Scientist: The target is an HTH TetR-type domain-containing protein from Lebetimonas. Its site is a largely helical surface, and the binder is a nanobody.

Target sequence: MKQKIIKTALKHFAIEGYKNTSLEKIAKELNITKPALYYHFKNKNDLYNAIFINYFISLEFKISGNIFKDLENYIDSLHAFFTKEPLLSKLLSKEISCEFRNLNEEAVSIITKMIQTLNKILKKTNINPFFIQNMIISSFTTYLNTMEIRKKITSLITCCKISSEFNLKEELMLTITNYIKAKQ

Starting nanobody: QVQLVESGGGVVQPGRSLRLSCAASGSVSRIFLMGWYRQAPGKQRELVASILLRSRYTNYADSVKGRFTISRDNSKNTMYLQMNSLKPEDTAVYYCYAQTGLRTSGGGYIFDDYWGQGTQVTVSS

Predicted starting complex, target first:
């Protein structure tokens, strides 16, 4: 039951946002009572943070000490993570726009593993890990959040051939590798 | 400041069980995560198990899932690692770990890490 509540809540929070999501709607969709939902989660914020913890806690990064290998592993891990559950891309984008105000210390600790890992990978460089994180995270979230819009746009264009799909992972790796080499 | 003291290590035969304890003292109210790491000779320190104190989510390394259980005794500020079906590859120094979080006025968090001194676990016939 707890996992079913989290999965249903992810859909509501990712699509409607934190403010517009109600526990009553989630309970109704699951055909359970409000007391049954409150048995698992104390309030809306508790459930919201449980979503972040449940999904993001499994996000792990291998560090070998080789910058380019570690960046490739970092990009691969994020690609697999967001591709497996694209609603997480929408959820993260909404919470970023709220400046993480809805997250507690546990969820923030888990989410900040992404920047902490980049900081470790880039430790011996002059490169700001936030710049690299922005390139990677913004590219993945935009790519996943715009799938249907890109298809719509390409169907509206009759004069030239533009693909709605591309290998984002390869393009990111090529771009970031060349950037790092240029900065050295 | 947080102090962590491990106990319960020792030498055991394969297939046997051992329970590690970690007593936390000092500024324990800010601890939001506790866990166990291990380091075998010539290898990097690796996560074994962790527990988030607010949400009670646990995380286990794949190599110990189903064999090890992390738990906490709130009345004593003590965390345990129950290690069942021990294997020779579990031989390592086991370190207690804790992380504290303090919310800043700007909406962020200050995180600090604390480590115990380690307890040896040796699994050999």
């Amino acid at each position: 039951m707890k996992q079913k509540i989290i999965k249903t809540a992810l859909k509501h929070f990712a699509i409607e946002g934190y403010k517009n999501t109600s526990l009553e709607k989630i309970a109704k969709e699951l055909n359970i009572t409000k007391p049954a939902l409150y048995y698992h989660f104390k309030n809306k914020n508790d459930l919201y943070n449980a979503i972040f913890i449940n999904y993001f806690i499994s996000l792990e990064f291998k560090i070998s000490g080789n910058i380019f290998k570690d960046l490739e592993n970092y990009i691969d891990s994020l690609h697999a993570f967001f591709t497996k559950e694209p609603l997480l891309s929408k959820l993260l984008s909404k919470e970023i726009s709220c400046e993480f105000r809805n997250l507690n210390e546990e969820a923030v600790s888990i989410i900040t593993k992404m920047i902490q890992t980049l900081n470790k990978i880039l430790k011996k460089t002059n490169i700001n890990p936030f710049f690299i994180q922005n390139m990677i995270i913004s590219s993945f979230t935009t790519y996943l959040n715009t799938m249907e819009i890109r298809k719509k746009i390409t169907s509206l264009i009759t004069c030239c051939k533009i693909s709605s799909e591309f290998n984002l992972k390869e393009e990111l790796m090529l771009t970031i590798t060349n950037y790092i080499k240029a900065k050295q | 400041q947080v102090q962590l003291v491990e106990s319960g290590g020792g030498v055991v035969q394969p297939g046997r069980s051992l329970r590690l304890s970690c007593a936390a003292s000092g500024s324990v109210s800010r601890i939001f995560l506790m866990g166990w790491y291990r380091q075998a000779p010539g290898k990097q320190r690796e996560l074994v198990a962790s527990i988030l104190l607010r949400s009670r989510y646990t995380n286990y390394a794949d190599s110990v899932k189903g064999r090890f259980t992390i738990s906490r005794d709130n009345s004593k500020n003590t965390m345990y690692l129950q290690m069942n079906s021990l294997k020779p590859e579990d031989t390592a120094v086991y370190y207690c770990y804790a992380q504290t979080g303090l919310r800043t006025s700007g909406g962020g968090y200050i995180f600090d890490d604390y480590w115990g001194q380690g307890t040896q676990v040796t699994v050999s016939s």

How do they meet?

Colleague: Every structure here, like every gain, loss or tie, is a computed estimate rather than a measurement. Numbering runs sequentially along each chain, without an antibody scheme. The nanobody's CDR2 loop hydrogen-bonds to target Glu106 and rests against target Ile53, Asn54 and Ile57. Aromatic rings from CDR1 and CDR3 cover the target stretch from Asn104 to Ser109.

Scientist: What does Leu53→Tyr + Tyr57→Ile do in CDR2?

Colleague: Leu53 bonds through its backbone to target Glu106, and Tyr57 lies against target Ile53 and Asn54. Predicted affinity falls, so the starting design stays. No reliable pose emerges, leaving no contacts to explain why.

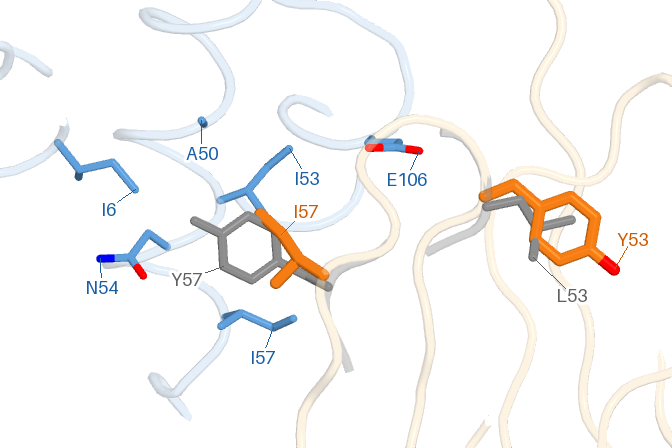
Leu53→Tyr + Tyr57→Ile near target Ile53, Asn54 and Glu106, with old side chains gray, new ones orange and target residues blue. Throughout, dashed lines are the polar contacts of just the one model drawn; the discussion ignores those that don't recur across predictions.

Scientist: And Leu52→Tyr + Tyr109→Phe?

Colleague: Leu52 in CDR2 touches target Glu106. Tyr109 in CDR3 contacts target Asn104, Glu105 and Val108 and bonds to the Glu105 backbone. Predicted affinity rises, making this the best design so far. Tyr52 adds target Ile57 and Ile110, while Phe109 keeps the packing without the hydrogen bond. Binder Arg103 also gains a bond to the target backbone. Covering the isoleucines may help, but neither mutation is tested alone.

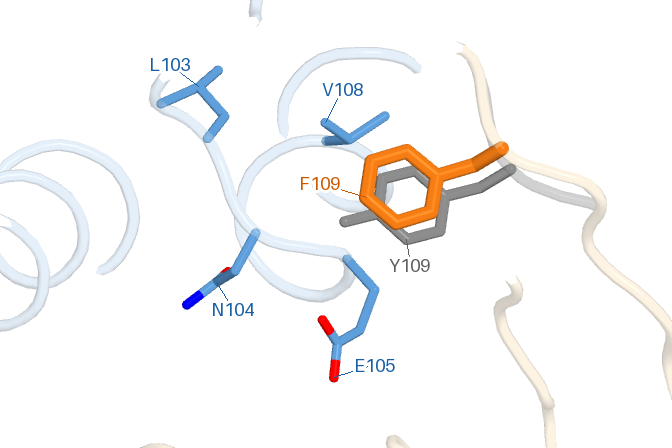
Tyr109→Phe beside target Leu103, Asn104, Glu105 and Val108.

Scientist: What about Arg103→Trp in CDR3?

Colleague: That arginine's bond goes to the backbone of target Leu103. The mutant scores below the best design so far. Tryptophan rests on target Phe100 instead, and binder Phe109 loses target Asn104. The aromatic contact apparently fails to repay those losses.

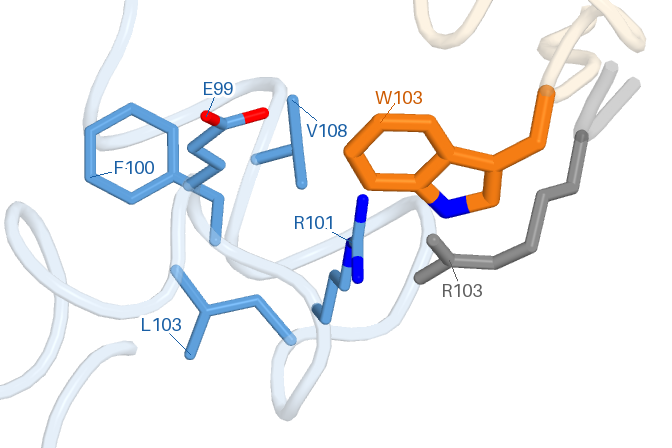
Arg103→Trp near target Phe100, Arg101 and Leu103.

Scientist: And Arg103→Met?

Colleague: Replacing the same partner of target Leu103 is again predicted to be damaging, so arginine stays. Methionine finds no lasting contact. It is long and flexible but cannot donate a side-chain hydrogen bond, which suggests the bond matters here.

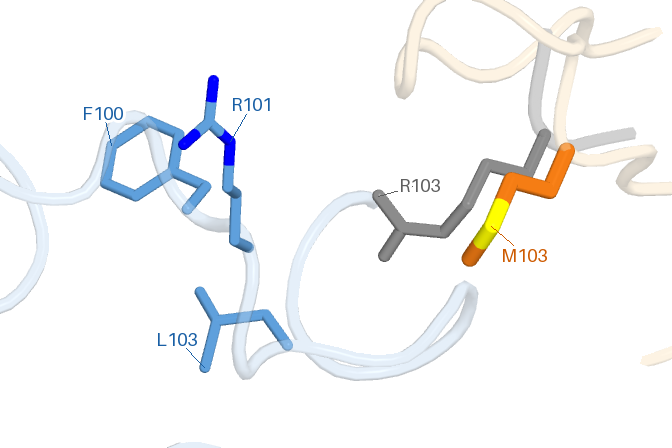
Arg103→Met with target Phe100, Arg101 and Leu103.

Scientist: How does Tyr57→His + Phe109→Arg fare?

Colleague: Tyr57 now touches target Ile53, Asn54 and Ile57 and bonds to Asn54, while Phe109 covers target Asn104, Glu105 and Val108. Predicted binding is weaker, and the pair is dropped. His57 retains only target Ile57. Arg109 keeps target Val108 and bonds to the backbones of target Phe100 and Leu103. Further hydrogen bonds appear elsewhere, but lost packing may outweigh them all.

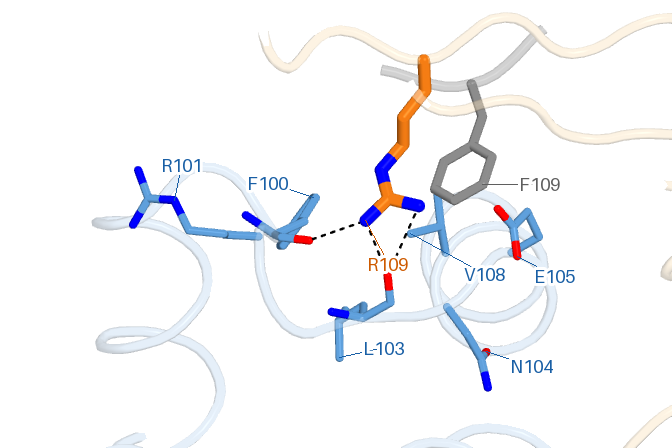
Phe109→Arg among target Phe100, Leu103, Asn104 and Val108.

Scientist: What happens with Tyr57→Ile + Phe111→Tyr?

Colleague: Tyr57 has those same contacts, and Phe111 in CDR3 touches just target Val108. The pair is predicted to be advantageous and is carried forward. Binder Ile57 fits against target Ala50, Ile53 and Asn54. Tyr111 contacts target Glu105, Val108 and Ser109, bonding to the backbones of Glu105 and Ser109, and binder Ser55 gains target Lys2 and Ala50. The new hydroxyl and a snugger CDR2 could both contribute. Tyr57→Ile also belongs to the first mutant, so a losing pair need not condemn both members.

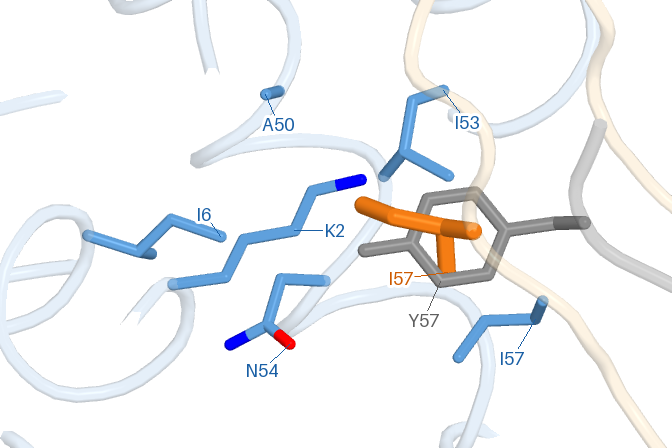
Tyr57→Ile beside target Ala50, Ile53 and Asn54.

Scientist: What about Tyr111→His?

Colleague: Tyrosine supplies those backbone bonds to target Glu105 and Ser109. Predicted affinity falls sharply. Histidine still touches target Val108 and Ser109 but makes neither bond, and binder Phe109 loses target Asn104. The shorter side chain probably cannot span the gap to the backbone.

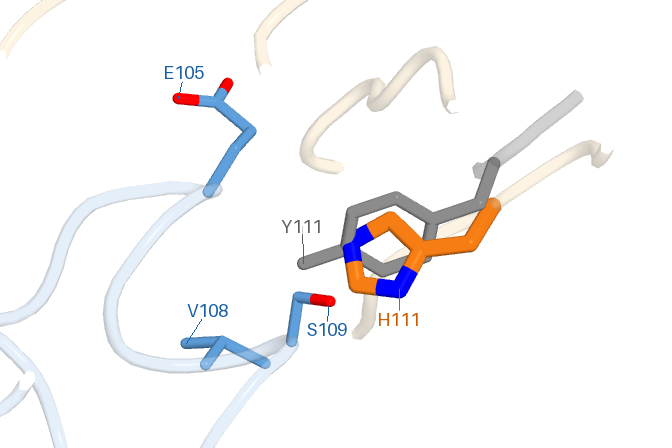
Tyr111→His with target Glu105, Val108 and Ser109.

Scientist: And Ser55→Asn + Tyr111→Gln?

Colleague: Ser55 in CDR2 touches target Ala50, bonds through its backbone to target Lys2 and Glu106, and offers Glu106 its hydroxyl. Tyr111 holds the target helix at Glu105 and Ser109. This mutant scores far below the best design so far. Its placement is uncertain, so the contacts cannot apportion blame.

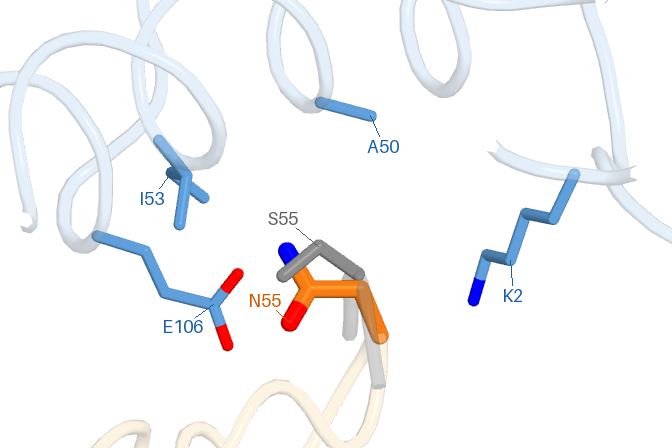
Ser55→Asn near target Lys2, Ala50, Ile53 and Glu106.

Scientist: What does Arg56→Thr + Tyr111→Lys do?

Colleague: Besides that same tyrosine, it replaces a CDR2 arginine that bonds to the backbone of target Tyr39 and, through its own backbone, to target Lys2, a nearby like charge. Predicted binding is much weaker. Thr56 bonds to Lys2 but loses Tyr39, and Lys111 only grazes target Ser109 and Gln116. Any relief from charge repulsion seems too small to offset the lost anchors.

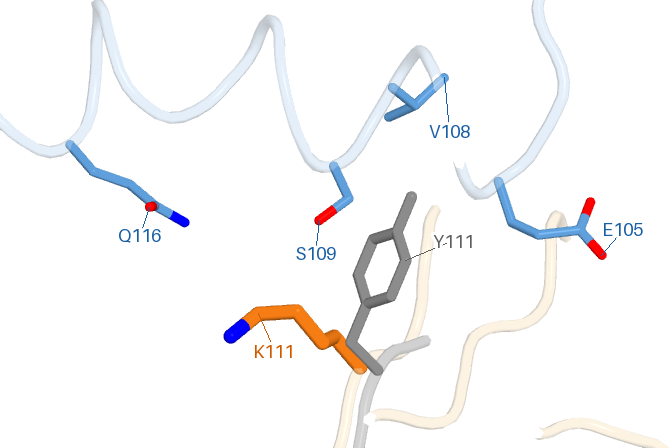
Tyr111→Lys with target Glu105, Val108, Ser109 and Gln116.

Scientist: How about Asn59→Phe?

Colleague: Asn59 in CDR2 leans on target Ile57. The mutation is predicted to be tolerated, with no clear gain, so asparagine stays. Phenylalanine touches the same residue, and its larger surface apparently finds nothing more to cover.

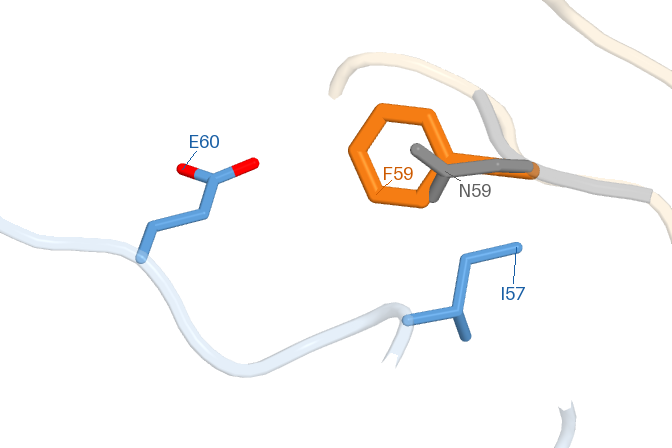
Asn59→Phe beside target Ile57 and Glu60.

Scientist: And Phe32→Tyr + Tyr52→Glu?

Colleague: Phe32 in CDR1 sits on target Glu105, Glu106 and Ser109, and Tyr52 on target Ile53, Ile57 and Glu106. Predicted affinity is far lower, with no dependable pose. A carboxylate beside isoleucines and another glutamate is plausibly unfavorable, though the effect of Phe32→Tyr cannot be separated.

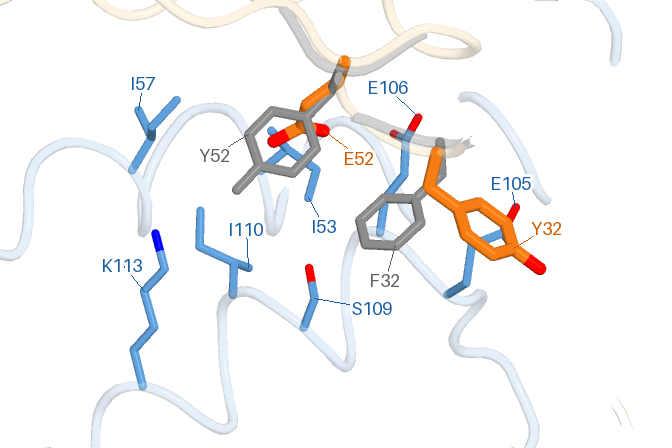
Phe32→Tyr + Tyr52→Glu laid onto the earlier design's pose, near target Ile53, Ile57, Glu105 and Glu106.

Scientist: What comes of Phe109→Arg + Tyr111→Asn?

Colleague: Both rings lie against target Glu105 and Val108. The pair is predicted to be severely damaging, and the nanobody cannot be placed with confidence. My inference is that these polar side chains cannot replace the aromatic cover over the valine.

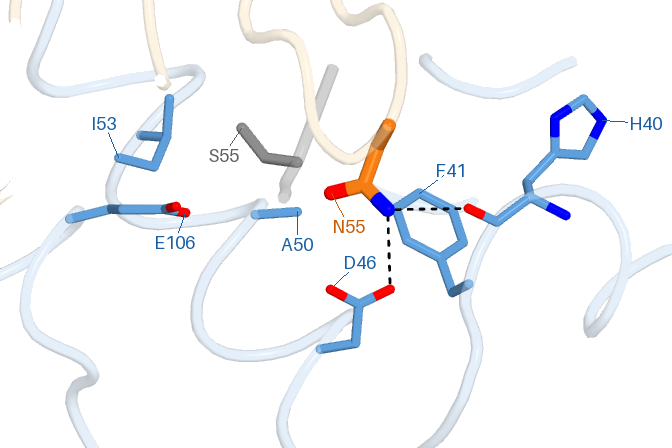
Ser55→Asn is shown with target Phe41, Asp46, Ala50 and Glu106.

Scientist: What does Ser55→Asn do by itself?

Colleague: Serine sits against target Ala50 and bonds to target Lys2 and Glu106. Predicted affinity falls steeply. The nanobody shifts: Asn55 keeps Lys2 but turns to target Phe41 and Asp46, and both it and binder Leu53 lose their backbone bonds to Glu106. New contacts elsewhere do not compensate. Asparagine is probably too bulky for serine's place.

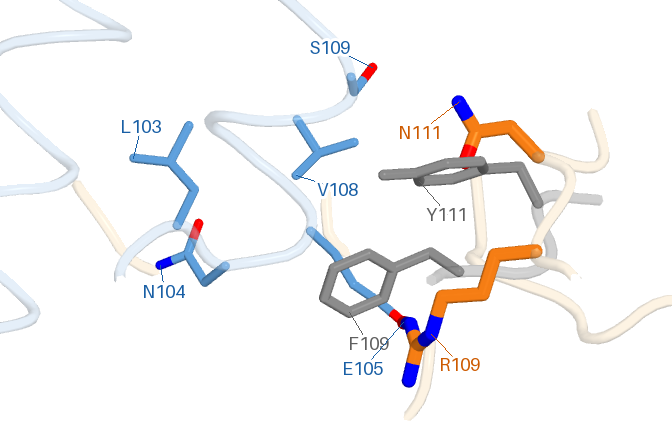
Phe109→Arg + Tyr111→Asn near target Asn104, Glu105, Val108 and Ser109.

Scientist: And Tyr52→Ile + Phe109→Lys?

Colleague: Tyr52 covers target Ile53, Ile57 and Glu106, and Phe109 covers target Asn104, Glu105 and Val108. The mutant scores far below the best design so far. No trustworthy pose is available, so blaming the loss of a ring from each loop is conjecture.

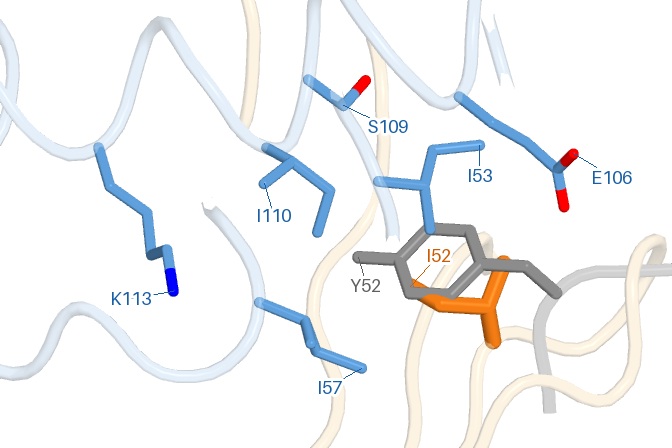
Tyr52→Ile among target Ile53, Ile57, Glu106 and Ile110.

Scientist: What about Arg54→Tyr in CDR2?

Colleague: Arg54 forms salt bridges with target Asp46 and Glu105, and its backbone bonds to target Glu106. Predicted affinity is lower. Tyrosine keeps the backbone bond and hydrogen-bonds to Glu105, but both salt bridges go. This acidic patch seems to prefer a positive charge.

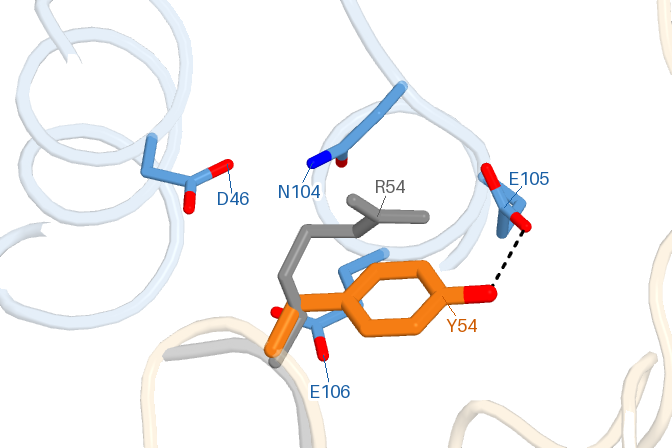
Arg54→Tyr with target Asp46, Glu105 and Glu106.

Scientist: How does Ser55→Ala fare?

Colleague: Serine touches target Ala50, and its hydroxyl bonds to target Glu106. Predicted binding is stronger, and this becomes the best design so far. Alanine gives up that bond, keeps the backbone bonds to target Lys2 and Glu106, and nestles against target Ala50 and Ile53. Together with the asparagine result, this suggests a tight, rather nonpolar space where a methyl group serves better than a hydroxyl.

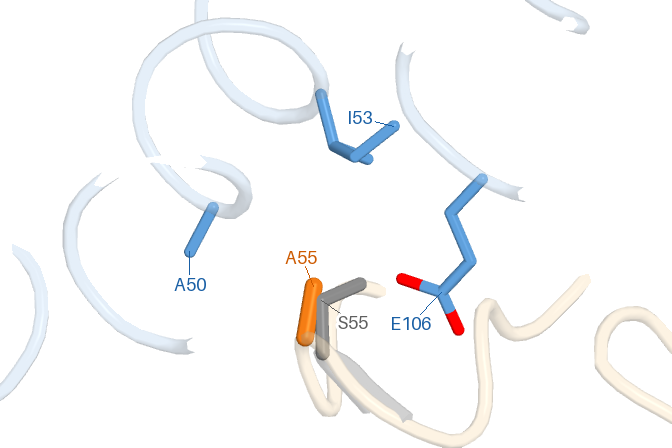
Ser55→Ala beside target Ala50, Ile53 and Glu106.

Scientist: And Asn59→Phe on this background?

Colleague: Asn59 still touches target Ile57. Predicted affinity is essentially unchanged, and the mutation is not kept. Phenylalanine again makes only that contact, suggesting little to gain from a ring here.

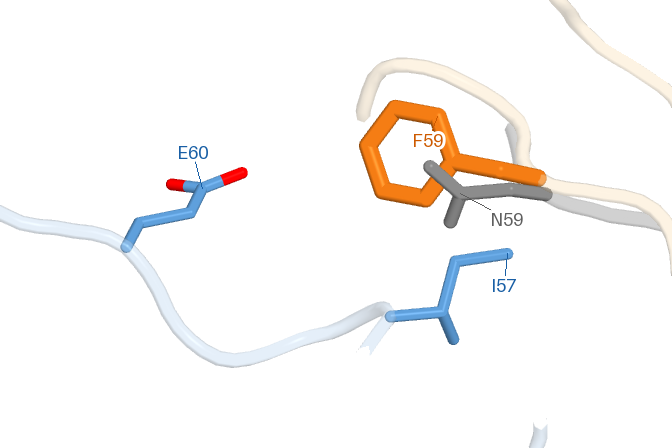
Asn59→Phe near target Ile57 and Glu60.

Scientist: Which design is best overall?

Colleague: The one carrying Leu52→Tyr + Ser55→Ala + Tyr57→Ile + Tyr109→Phe + Phe111→Tyr. It scores far above the starting nanobody, and its interface is modelled with confidence.

Final sequence: QVQLVESGGGVVQPGRSLRLSCAASGSVSRIFLMGWYRQAPGKQRELVASIYLRARITNYADSVKGRFTISRDNSKNTMYLQMNSLKPEDTAVYYCYAQTGLRTSGGGFIYDDYWGQGTQVTVSS

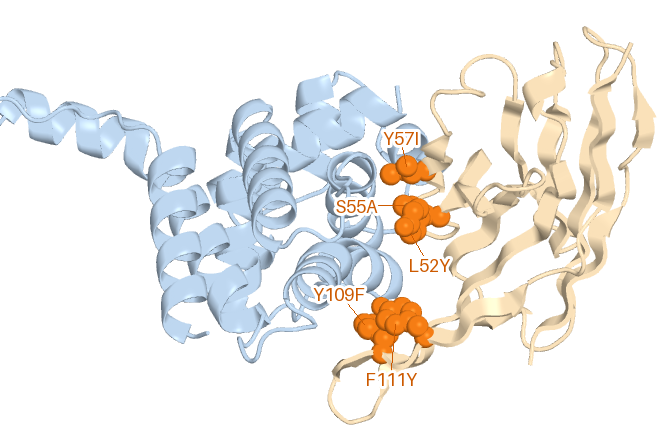
The whole final complex, with the target pale blue, the binder pale orange and side chains that differ from the start as orange spheres.

Scientist: So what does this target want from a binder?

Colleague: The predictions favor a CDR2 whose backbone at positions 53 to 55 grips target Glu106, with a very small side chain at 55, preferably alanine. Binder Tyr52 and Ile57 cover the largely hydrophobic patch around target Ile53, while Arg54 pairs with target Asp46 and Glu105. Along the target helix from Glu105 to Ser109, they favor aromatic rings at binder positions 32, 109 and 111, with tyrosine at 111 to reach the backbone. Binder Arg56 and Arg103 add further bonds to the target backbone, and position 59 accepts either asparagine or phenylalanine.

Single mutations argue against asparagine at binder position 55, histidine at 111, and giving up the arginines at 54 or 103. Charged replacements for the rings at 52, 109 and 111 also look unfavorable, though that evidence comes only from pairs. In these predictions, a new hydrogen bond seems most useful when the surrounding packing is preserved.